# Minibinder variants against ribonuclease VapC

The target was the bacterial ribonuclease VapC.

Target sequence: MTFFVDANVIVYSVTDCVQQEACARLLEAIAKGADGRTSASALEEVWHLERNGRLGGQTGVAEGAHRMLTPLVPVTDEAFALALTVEAPRLGASDRIHVGTCLAHGIGTIVTADKGFDHVRGLRRVDPGNARAIRRLVGSG

Starting binder sequence: GKQDIINLAEAMAEGGNKILDELEKIKPKKKVKKARRLLNFVVAELEAIVRRSKQPDMDILRKEAIEFFKGKFKLILAMLD

Predicted structure:
Amino acid sequence: MTFFVDANVIVYSVTDCVQQEACARLLEAIAKGADGRTSASALEEVWHLERNGRLGGQTGVAEGAHRMLTPLVPVTDEAFALALTVEAPRLGASDRIHVGTCLAHGIGTIVTADKGFDHVRGLRRVDPGNARAIRRLVGSG
Amino acid sequence: GKQDIINLAEAMAEGGNKILDELEKIKPKKKVKKARRLLNFVVAELEAIVRRSKQPDMDILRKEAIEFFKGKFKLILAMLD
Repeated sequence: MTFFVDANVIVYSVTDCVQQEACARLLEAIAKGADGRTSASALEEVWHLERNGRLGGQTGVAEGAHRMLTPLVPVTDEAFALALTVEAPRLGASDRIHVGTCLAHGIGTIVTADKGFDHVRGLRRVDPGNARAIRRLVGSG
Repeated sequence: GKQDIINLAEAMAEGGNKILDELEKIKPKKKVKKARRLLNFVVAELEAIVRRSKQPDMDILRKEAIEFFKGKFKLILAMLD
């Protein structure tokens, strides 16, 4: 099963926070073969934070995430058009582009700590801290 | 094969963590905890590289994996200075 990995999973995996261990375990599972993918737009968010010192001076995070989460899901014309139709009042433009990207490629699950993705038509949010749901995603290959 | 190189990556990670255990005795605990997060990230990155590699020669892939780990771990250790 292919699932989309939001930028906050990557960020939390290298950050001193309560979600760190769960996010790191998910990236390890992806490195070992689970079909978690992301997009250039999500990696841009990670890279922006990295370049601006928001990851505590860490380097190579966006590059490493790319290696783990390749091939990227293309942000196509269709993905953008679908993003414009998203009915999710708590999501900004970049998050709506993530939704549109998922929908355009038949990806029904996004792993994210952002509850703003709850109740998005056609997309199920799985919190990275939900160990049971994550086990089902990584074990469904 | 590739699984042997994956097993090597995990062994190198165990060795790296043992080095960090010794450094924790003389370096700030917070900095060592940060180094462990980065080591874990680097090991996941390396395993993804190995699994996705199109290199047909396992001796070359193994050498590349060792050099990658050594380079990344050196950078991690430098952050403890």

All structures and binding effects described here were predicted by computation, and none was measured in a laboratory.

## Helix 2 and the loop before it

Round 1 applied F41->I/E45->P/R52->D to the starting binder, the first reference. F41 had packed against target V14, L27, V61, G64 and M68, E45 had paired with target R67, and R52 had hydrogen-bonded to the target backbone at M68 and T70. By the model's reckoning, the variant was a far weaker binder than the reference. It had no reliable docking position. A smaller hydrophobic side chain, a mid-helix proline and a reversed charge could each have contributed.

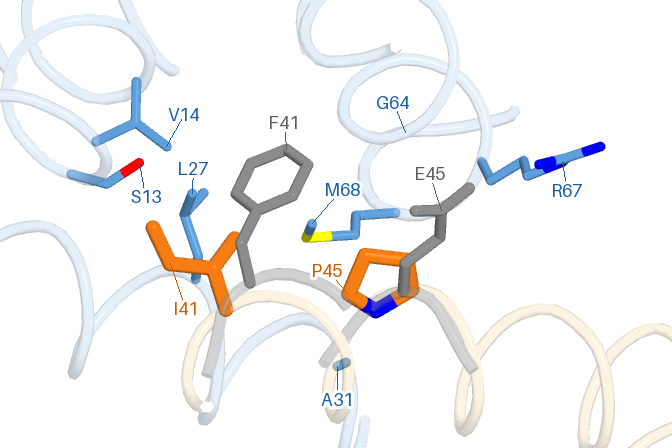
F41->I and E45->P are overlaid on the reference pose near target V14, L27, R67 and M68, with old side chains gray, new ones orange and target residues blue. Throughout, dashed lines are the polar contacts of just the one model drawn; the text goes by what most predictions agree on, which may be fewer bonds.

Round 2 made P28->D at a loop residue with no steady target contact. The variant was thought to leave the binder far less able to bind, and its placement became uncertain. The contacts did not explain this, though the rigid proline may have shaped the loop leading into helix 2.

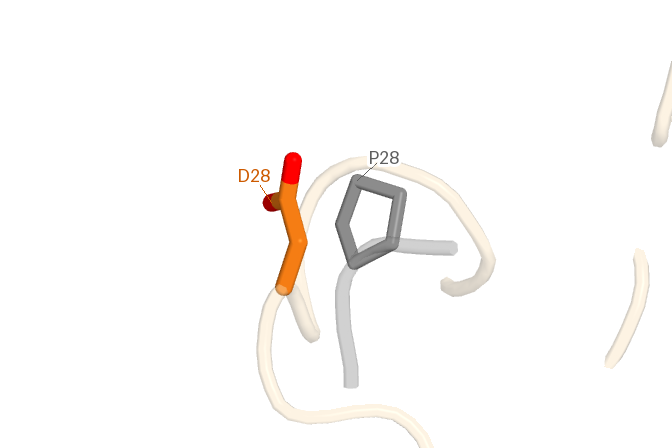
P28->D is overlaid on the reference pose, with no target residue close enough to draw.

Round 3 modeled L46->A at a helix 2 position that also lacked a lasting target contact. It appeared to impair binding. A46 made no steady contact either, but binder N40 and A44 lost their hold on target E28. The leucine may have supported the helix from within the binder.

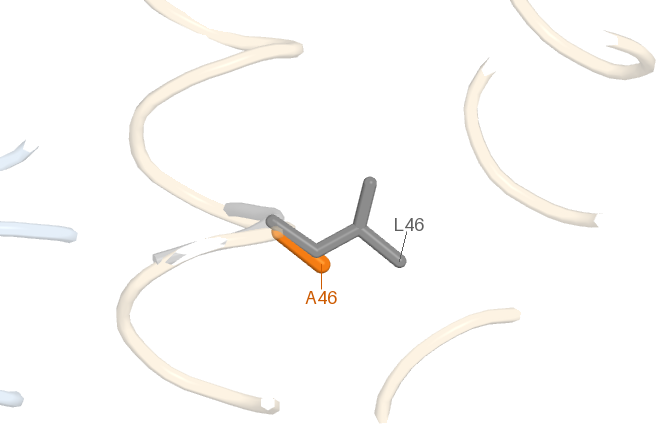
L46->A is shown with no target residue in drawing range.

Round 4 combined K33->R/F41->A/A48->I. K33 had formed a salt bridge with target D16, F41 had covered the target's hydrophobic patch around V14 and L27, and A48 had rested on target A31 and M68. Introducing these edits sharply lowered predicted affinity, and no dependable pose emerged. Losing the aromatic ring was a plausible cause, but its effect could not be separated from the other two edits.

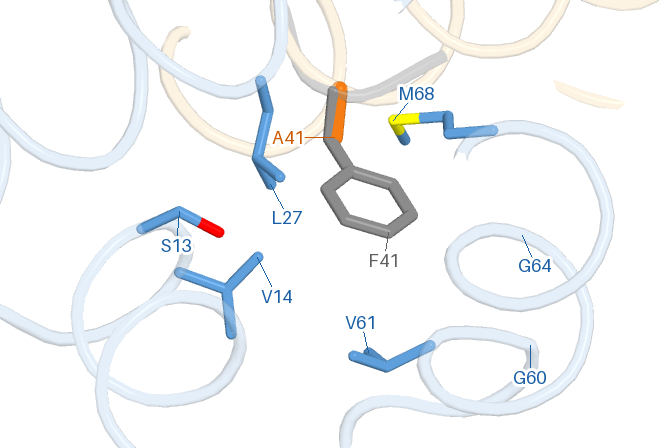
F41->A is overlaid on the reference pose among target V14, L27, V61 and M68.

## The two ends of the helix 2 face

Round 5 made K34->A, removing a lysine that had hydrogen-bonded to the backbone of target G56 and leaned on target Q58. The model rated the variant a stronger binder, and it became the reference. A34 only grazed Q58, and binder K33 lost its salt bridge. However, binder R37 reached target V14, F41 reached target A65, and R52 bonded to the backbone of target R67. Alanine, small and helix-favoring, may have let the helix settle more closely.

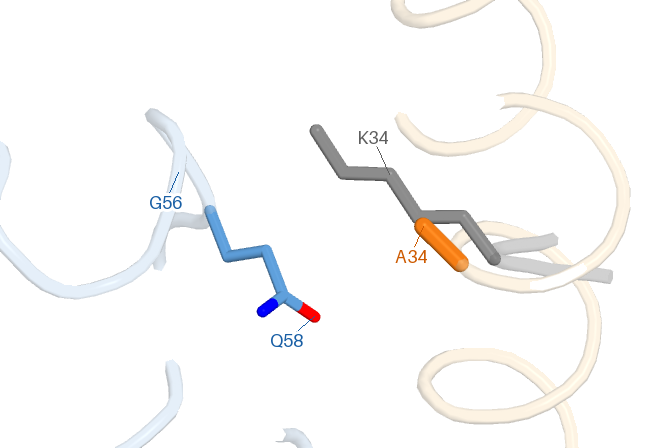
K34->A is shown beside target G56 and Q58.

Round 6 tried R37->M, where arginine had lain along target V14, T15, D16 and Q20. The variant was thought to be better able to bind and was carried forward. Methionine touched the same four residues, while binder K33 regained its salt bridge with target D16. Removing a neighboring positive charge may have helped that pairing, at least in this version of the binder.

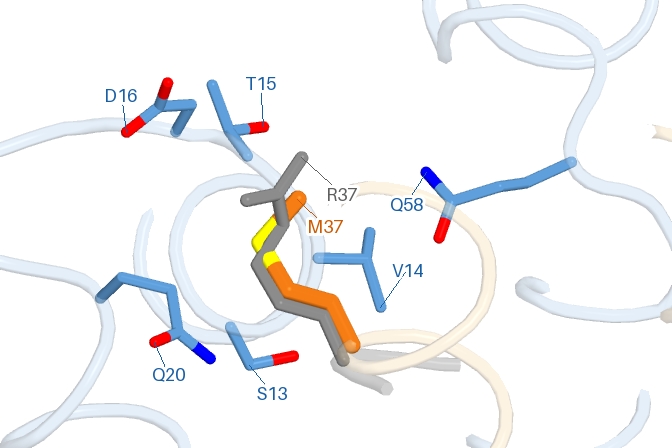
R37->M is shown against target V14, T15, D16 and Q20.

Round 7 modeled L38->A/E47->I/R52->K. L38 had touched target Q58, E47 had only brushed target A31 and K32, and R52 had bonded to the target backbone at R67, M68 and T70. The combination appeared to enhance binding and became the reference. A38 and K52 kept their predecessors' contacts, and I47 now packed against A31 and K32, although binder K72 lost a salt bridge to target E63. Isoleucine plausibly suited the alanine methyl and the lysine's hydrocarbon stem, but no single edit could be credited.

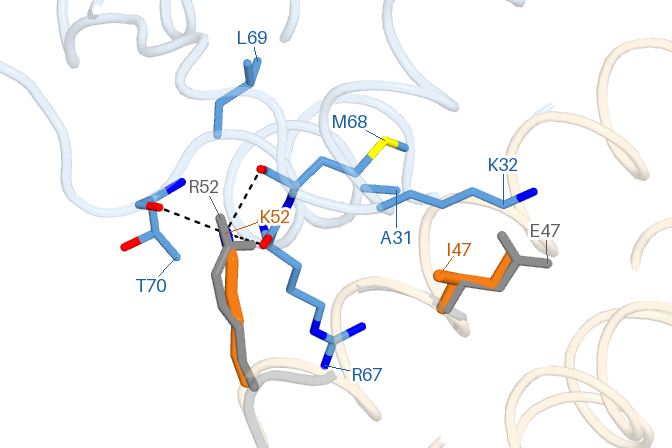
R52->K and E47->I are shown with target A31, K32, R67, M68 and T70.

Round 8 made the reversal M37->R, at the methionine lying on target V14, T15, D16 and Q20. Introducing it kept predicted affinity about level, and M37 stayed. Arginine added a hydrogen bond to the backbone of target V14, while binder K33 lost target D16. These changes may have offset each other, and methionine's earlier advantage seemed to depend on the surrounding sequence.

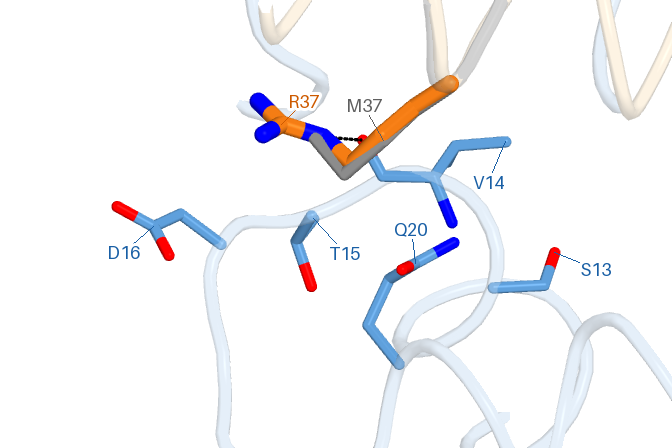
M37->R is shown beside target V14, T15, D16 and Q20.

Round 9 made R51->Y. The arginine had hydrogen-bonded to the backbone of target A31 and rested on target K32. By the model's reckoning, the variant was a weaker binder than the reference. Tyrosine lay against target K32 and G33 without that hydrogen bond, probably because its rigid ring could not bring a donor to where arginine had reached.

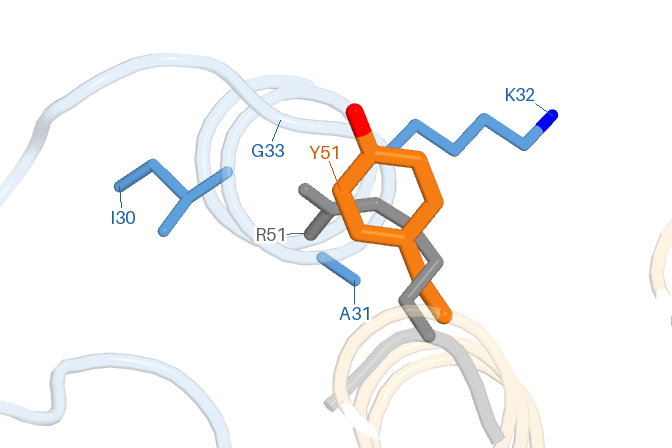
R51->Y is shown near target I30, A31, K32 and G33.

Round 10 tried I47->W, enlarging the side chain that sat on target A31 and K32. This was thought to leave the binder less able to bind. Tryptophan kept only the K32 contact, and binder E10 lost its salt bridge to that lysine. The ring may have been too bulky to nestle against A31 without disturbing K32.

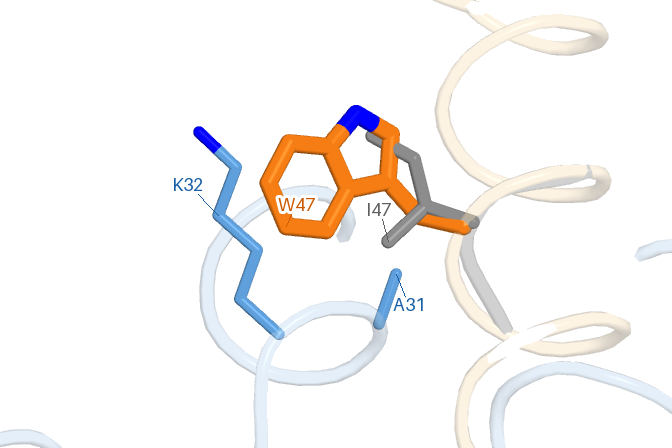
I47->W is shown against target A31 and K32.

## The middle of helix 2

Round 11 modeled A38->Y, where alanine had touched only target Q58. Binding appeared essentially unaffected, and A38 was retained. Tyrosine reached target V14, Q58 and V61 and hydrogen-bonded to the backbone of target L55. The position evidently had room for a ring, but the contacts did not explain why filling it brought no gain.

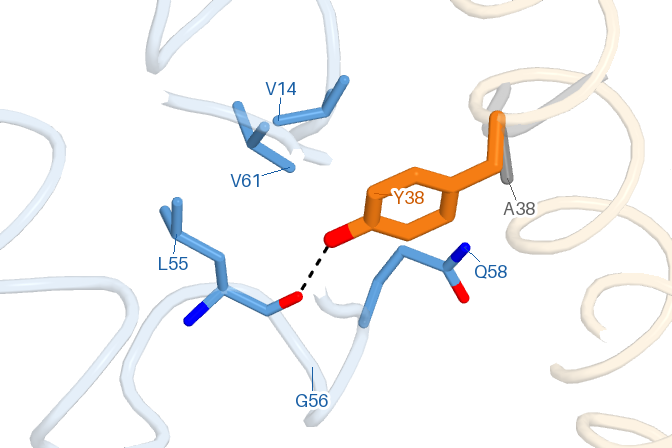
A38->Y is shown among target V14, L55, Q58 and V61.

Round 12 made F41->Q alone, replacing the ring that lay among target V14, L27, V61, G64, A65 and M68. Introducing it greatly lowered predicted affinity. The binder could no longer be placed with confidence, as in the combinations carrying isoleucine or alanine here. This nonpolar patch probably needed a broad hydrophobic side chain and offered a polar amide little in return for shedding water.

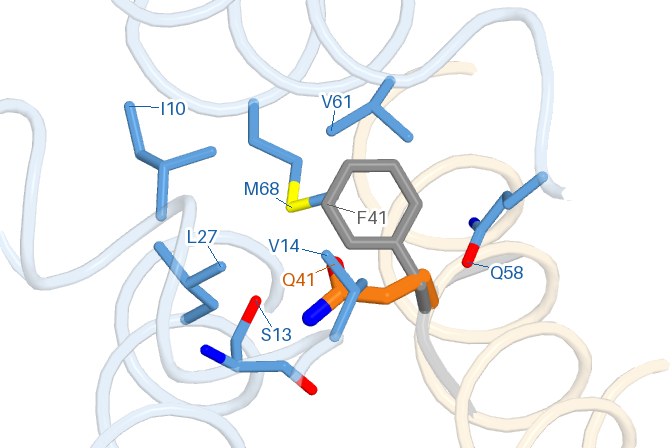
F41->Q is overlaid on the reference pose near target V14, L27, V61 and M68.

Round 13 tried N40->R, at an asparagine that by then only skimmed target A24. The model judged the variant a stronger binder, and it became the reference. Arginine formed salt bridges with target E21 and E28 and packed along target A24 and E28. Its length and positive charge likely suited these two acids, two turns apart on the same target helix.

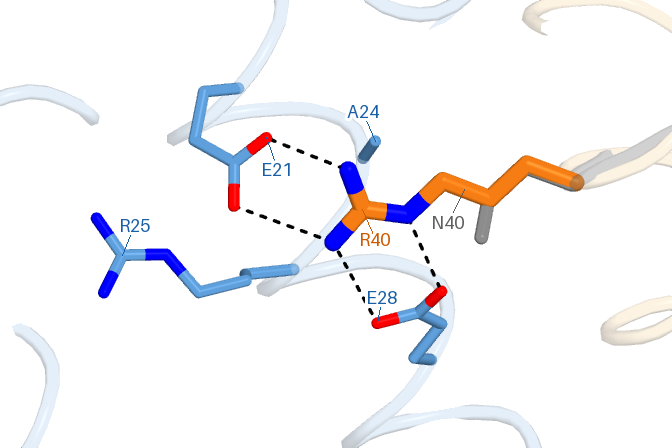
N40->R is shown facing target E21, A24, R25 and E28.

Round 14 repeated M37->R with R40 in place, the methionine still covering target V14, T15, D16 and Q20. The variant was thought to be about as able to bind as the reference, which stood. Arginine again bonded to the backbone of target V14 while binder K33 let go of target D16, suggesting the same even trade.

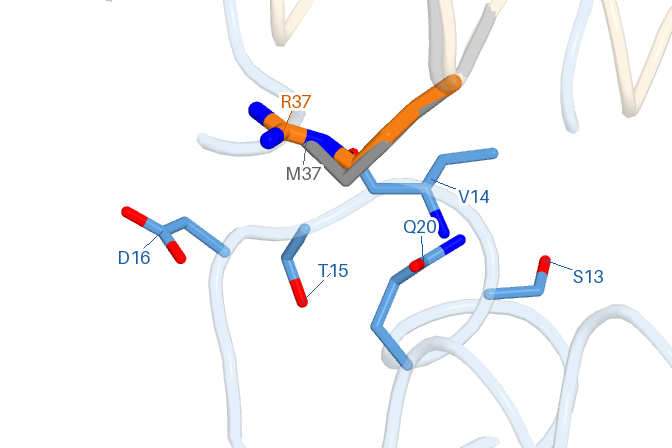
M37->R is shown with target S13, V14, T15, D16 and Q20.

## Helix 3 and the polar rim

Round 15 modeled M79->Q in helix 3, where methionine had rested on target Q58. It appeared to leave binding much as it was, and M79 stayed. Glutamine hydrogen-bonded to the backbone of target G57 instead. This target loop seemed to accept either a polar or a nonpolar neighbor.

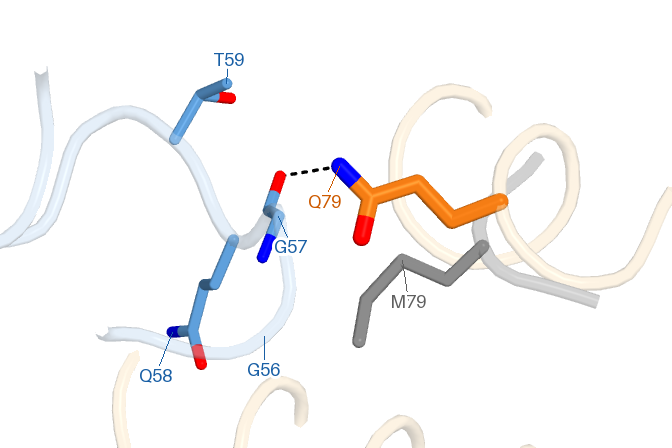
M79->Q is shown beside target G56, G57, Q58 and T59.

Round 16 made E45->D, shortening the acid that had packed against target G64 and R67 and formed a salt bridge with the latter. Introducing it roughly preserved predicted affinity, and E45 was kept. Aspartate lost the packing on R67 but held the salt bridge and the G64 contact, so the extra length seemed dispensable.

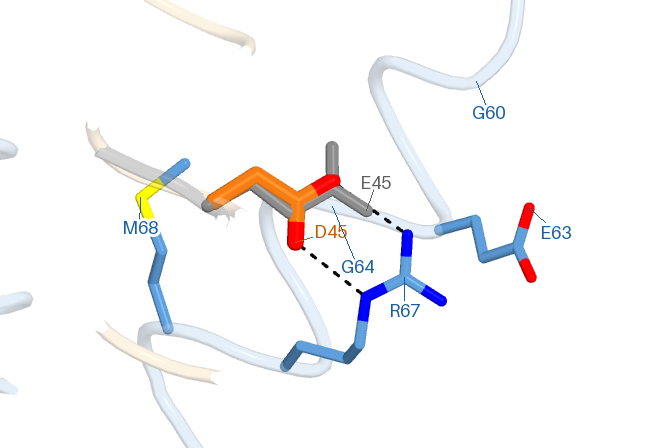
E45->D is shown near target E63, G64, R67 and M68.

Round 17 tried I47->R at the isoleucine seated on target A31 and K32. By the model's reckoning, the variant was a much weaker binder than the reference. Arginine scarcely reached A31, binder E10 lost its salt bridge to target K32, and binder R40 came close to the like-charged target R25. Lost nonpolar packing and a positive charge beside K32 were the likely causes.

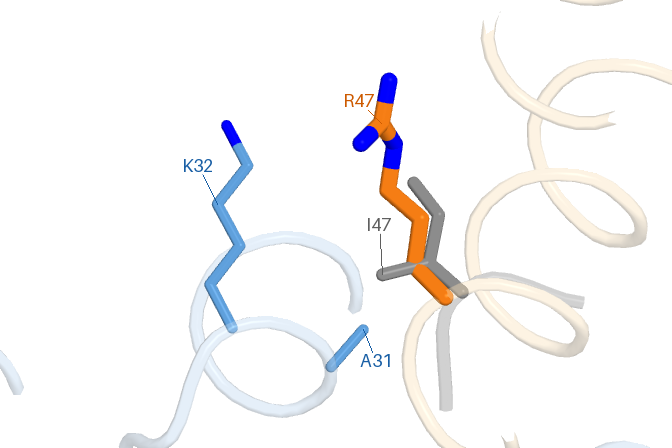
I47->R is shown beside target A31 and K32.

Round 18 combined R40->H/E45->D/K52->E. R40 had bridged target E21 and E28, E45 had paired with target R67, and K52 had bonded to the target backbone at R67, M68 and T70. The variant was thought to leave the binder far less able to bind. Histidine kept target A24 but offered a hydrogen bond to E28 in place of the salt bridges. D45 held its pairing, while E52, unable to donate to carbonyls, lost the backbone bonds. Since E45->D alone had been tolerated, the damage probably came from position 40, position 52 or both.

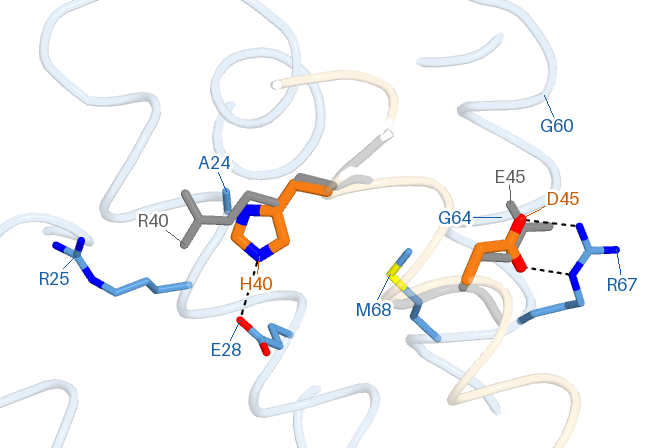
E45->D and R40->H are shown with target A24, E28, G64 and R67.

Round 19 modeled F68->K in binder helix 3, where the ring had made only glancing contact with target R67. Binding appeared about unchanged, and the reference stood. Lysine found no steady partner, and target R67 lost its salt bridge with binder E45 and its backbone bond with binder K52. R67 also no longer sat close to the like-charged binder K72, which may have compensated.

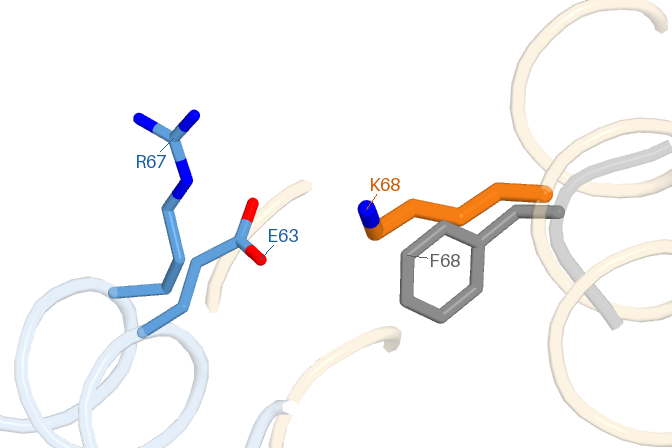
F68->K is shown near target E63 and R67.

## The whole interface

The best design was the reference from round 13, predicted to bind far better than the start. It carried K34->A/R37->M/L38->A/N40->R/E47->I/R52->K.

Final binder sequence: GKQDIINLAEAMAEGGNKILDELEKIKPKKKVKAARMALRFVVAELIAIVRKSKQPDMDILRKEAIEFFKGKFKLILAMLD

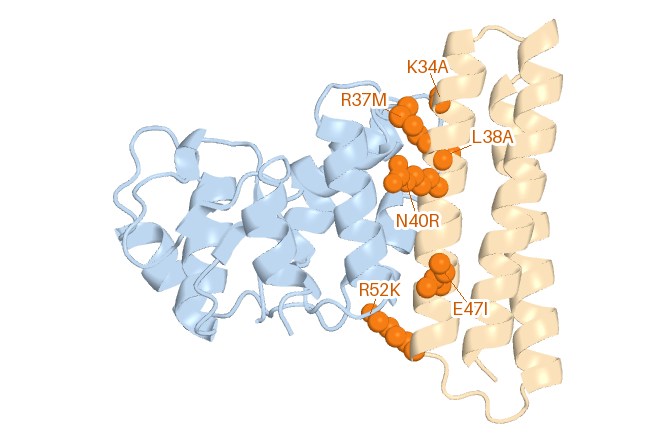
The final complex is shown with the target pale blue, the binder pale orange and the side chains that differ from the start as orange spheres.

The predictions favored an interface carried by binder helix 2, with F41 on the target's hydrophobic patch of V14, L27, V61 and M68. Around that anchor they favored a long positive side chain at binder position 40 for target E21 and E28, and a moderately sized hydrophobic one at 47 for target A31 and K32. Flexible hydrogen-bond donors at 51 and 52 suited the target backbone, and either acid served at 45 opposite target R67. Alanine was preferred to lysine at binder position 34, methionine matched or beat arginine at 37, and positions 38, 68 and 79 tolerated the alternatives tried.

The predictions argued against smaller or polar replacements for binder F41, tryptophan or arginine at 47, and tyrosine at 51. Acids at 52 and proline at 45 were suspect, though tested only in combinations. Binder P28 and L46 were also worth keeping, even though neither steadily touched the target.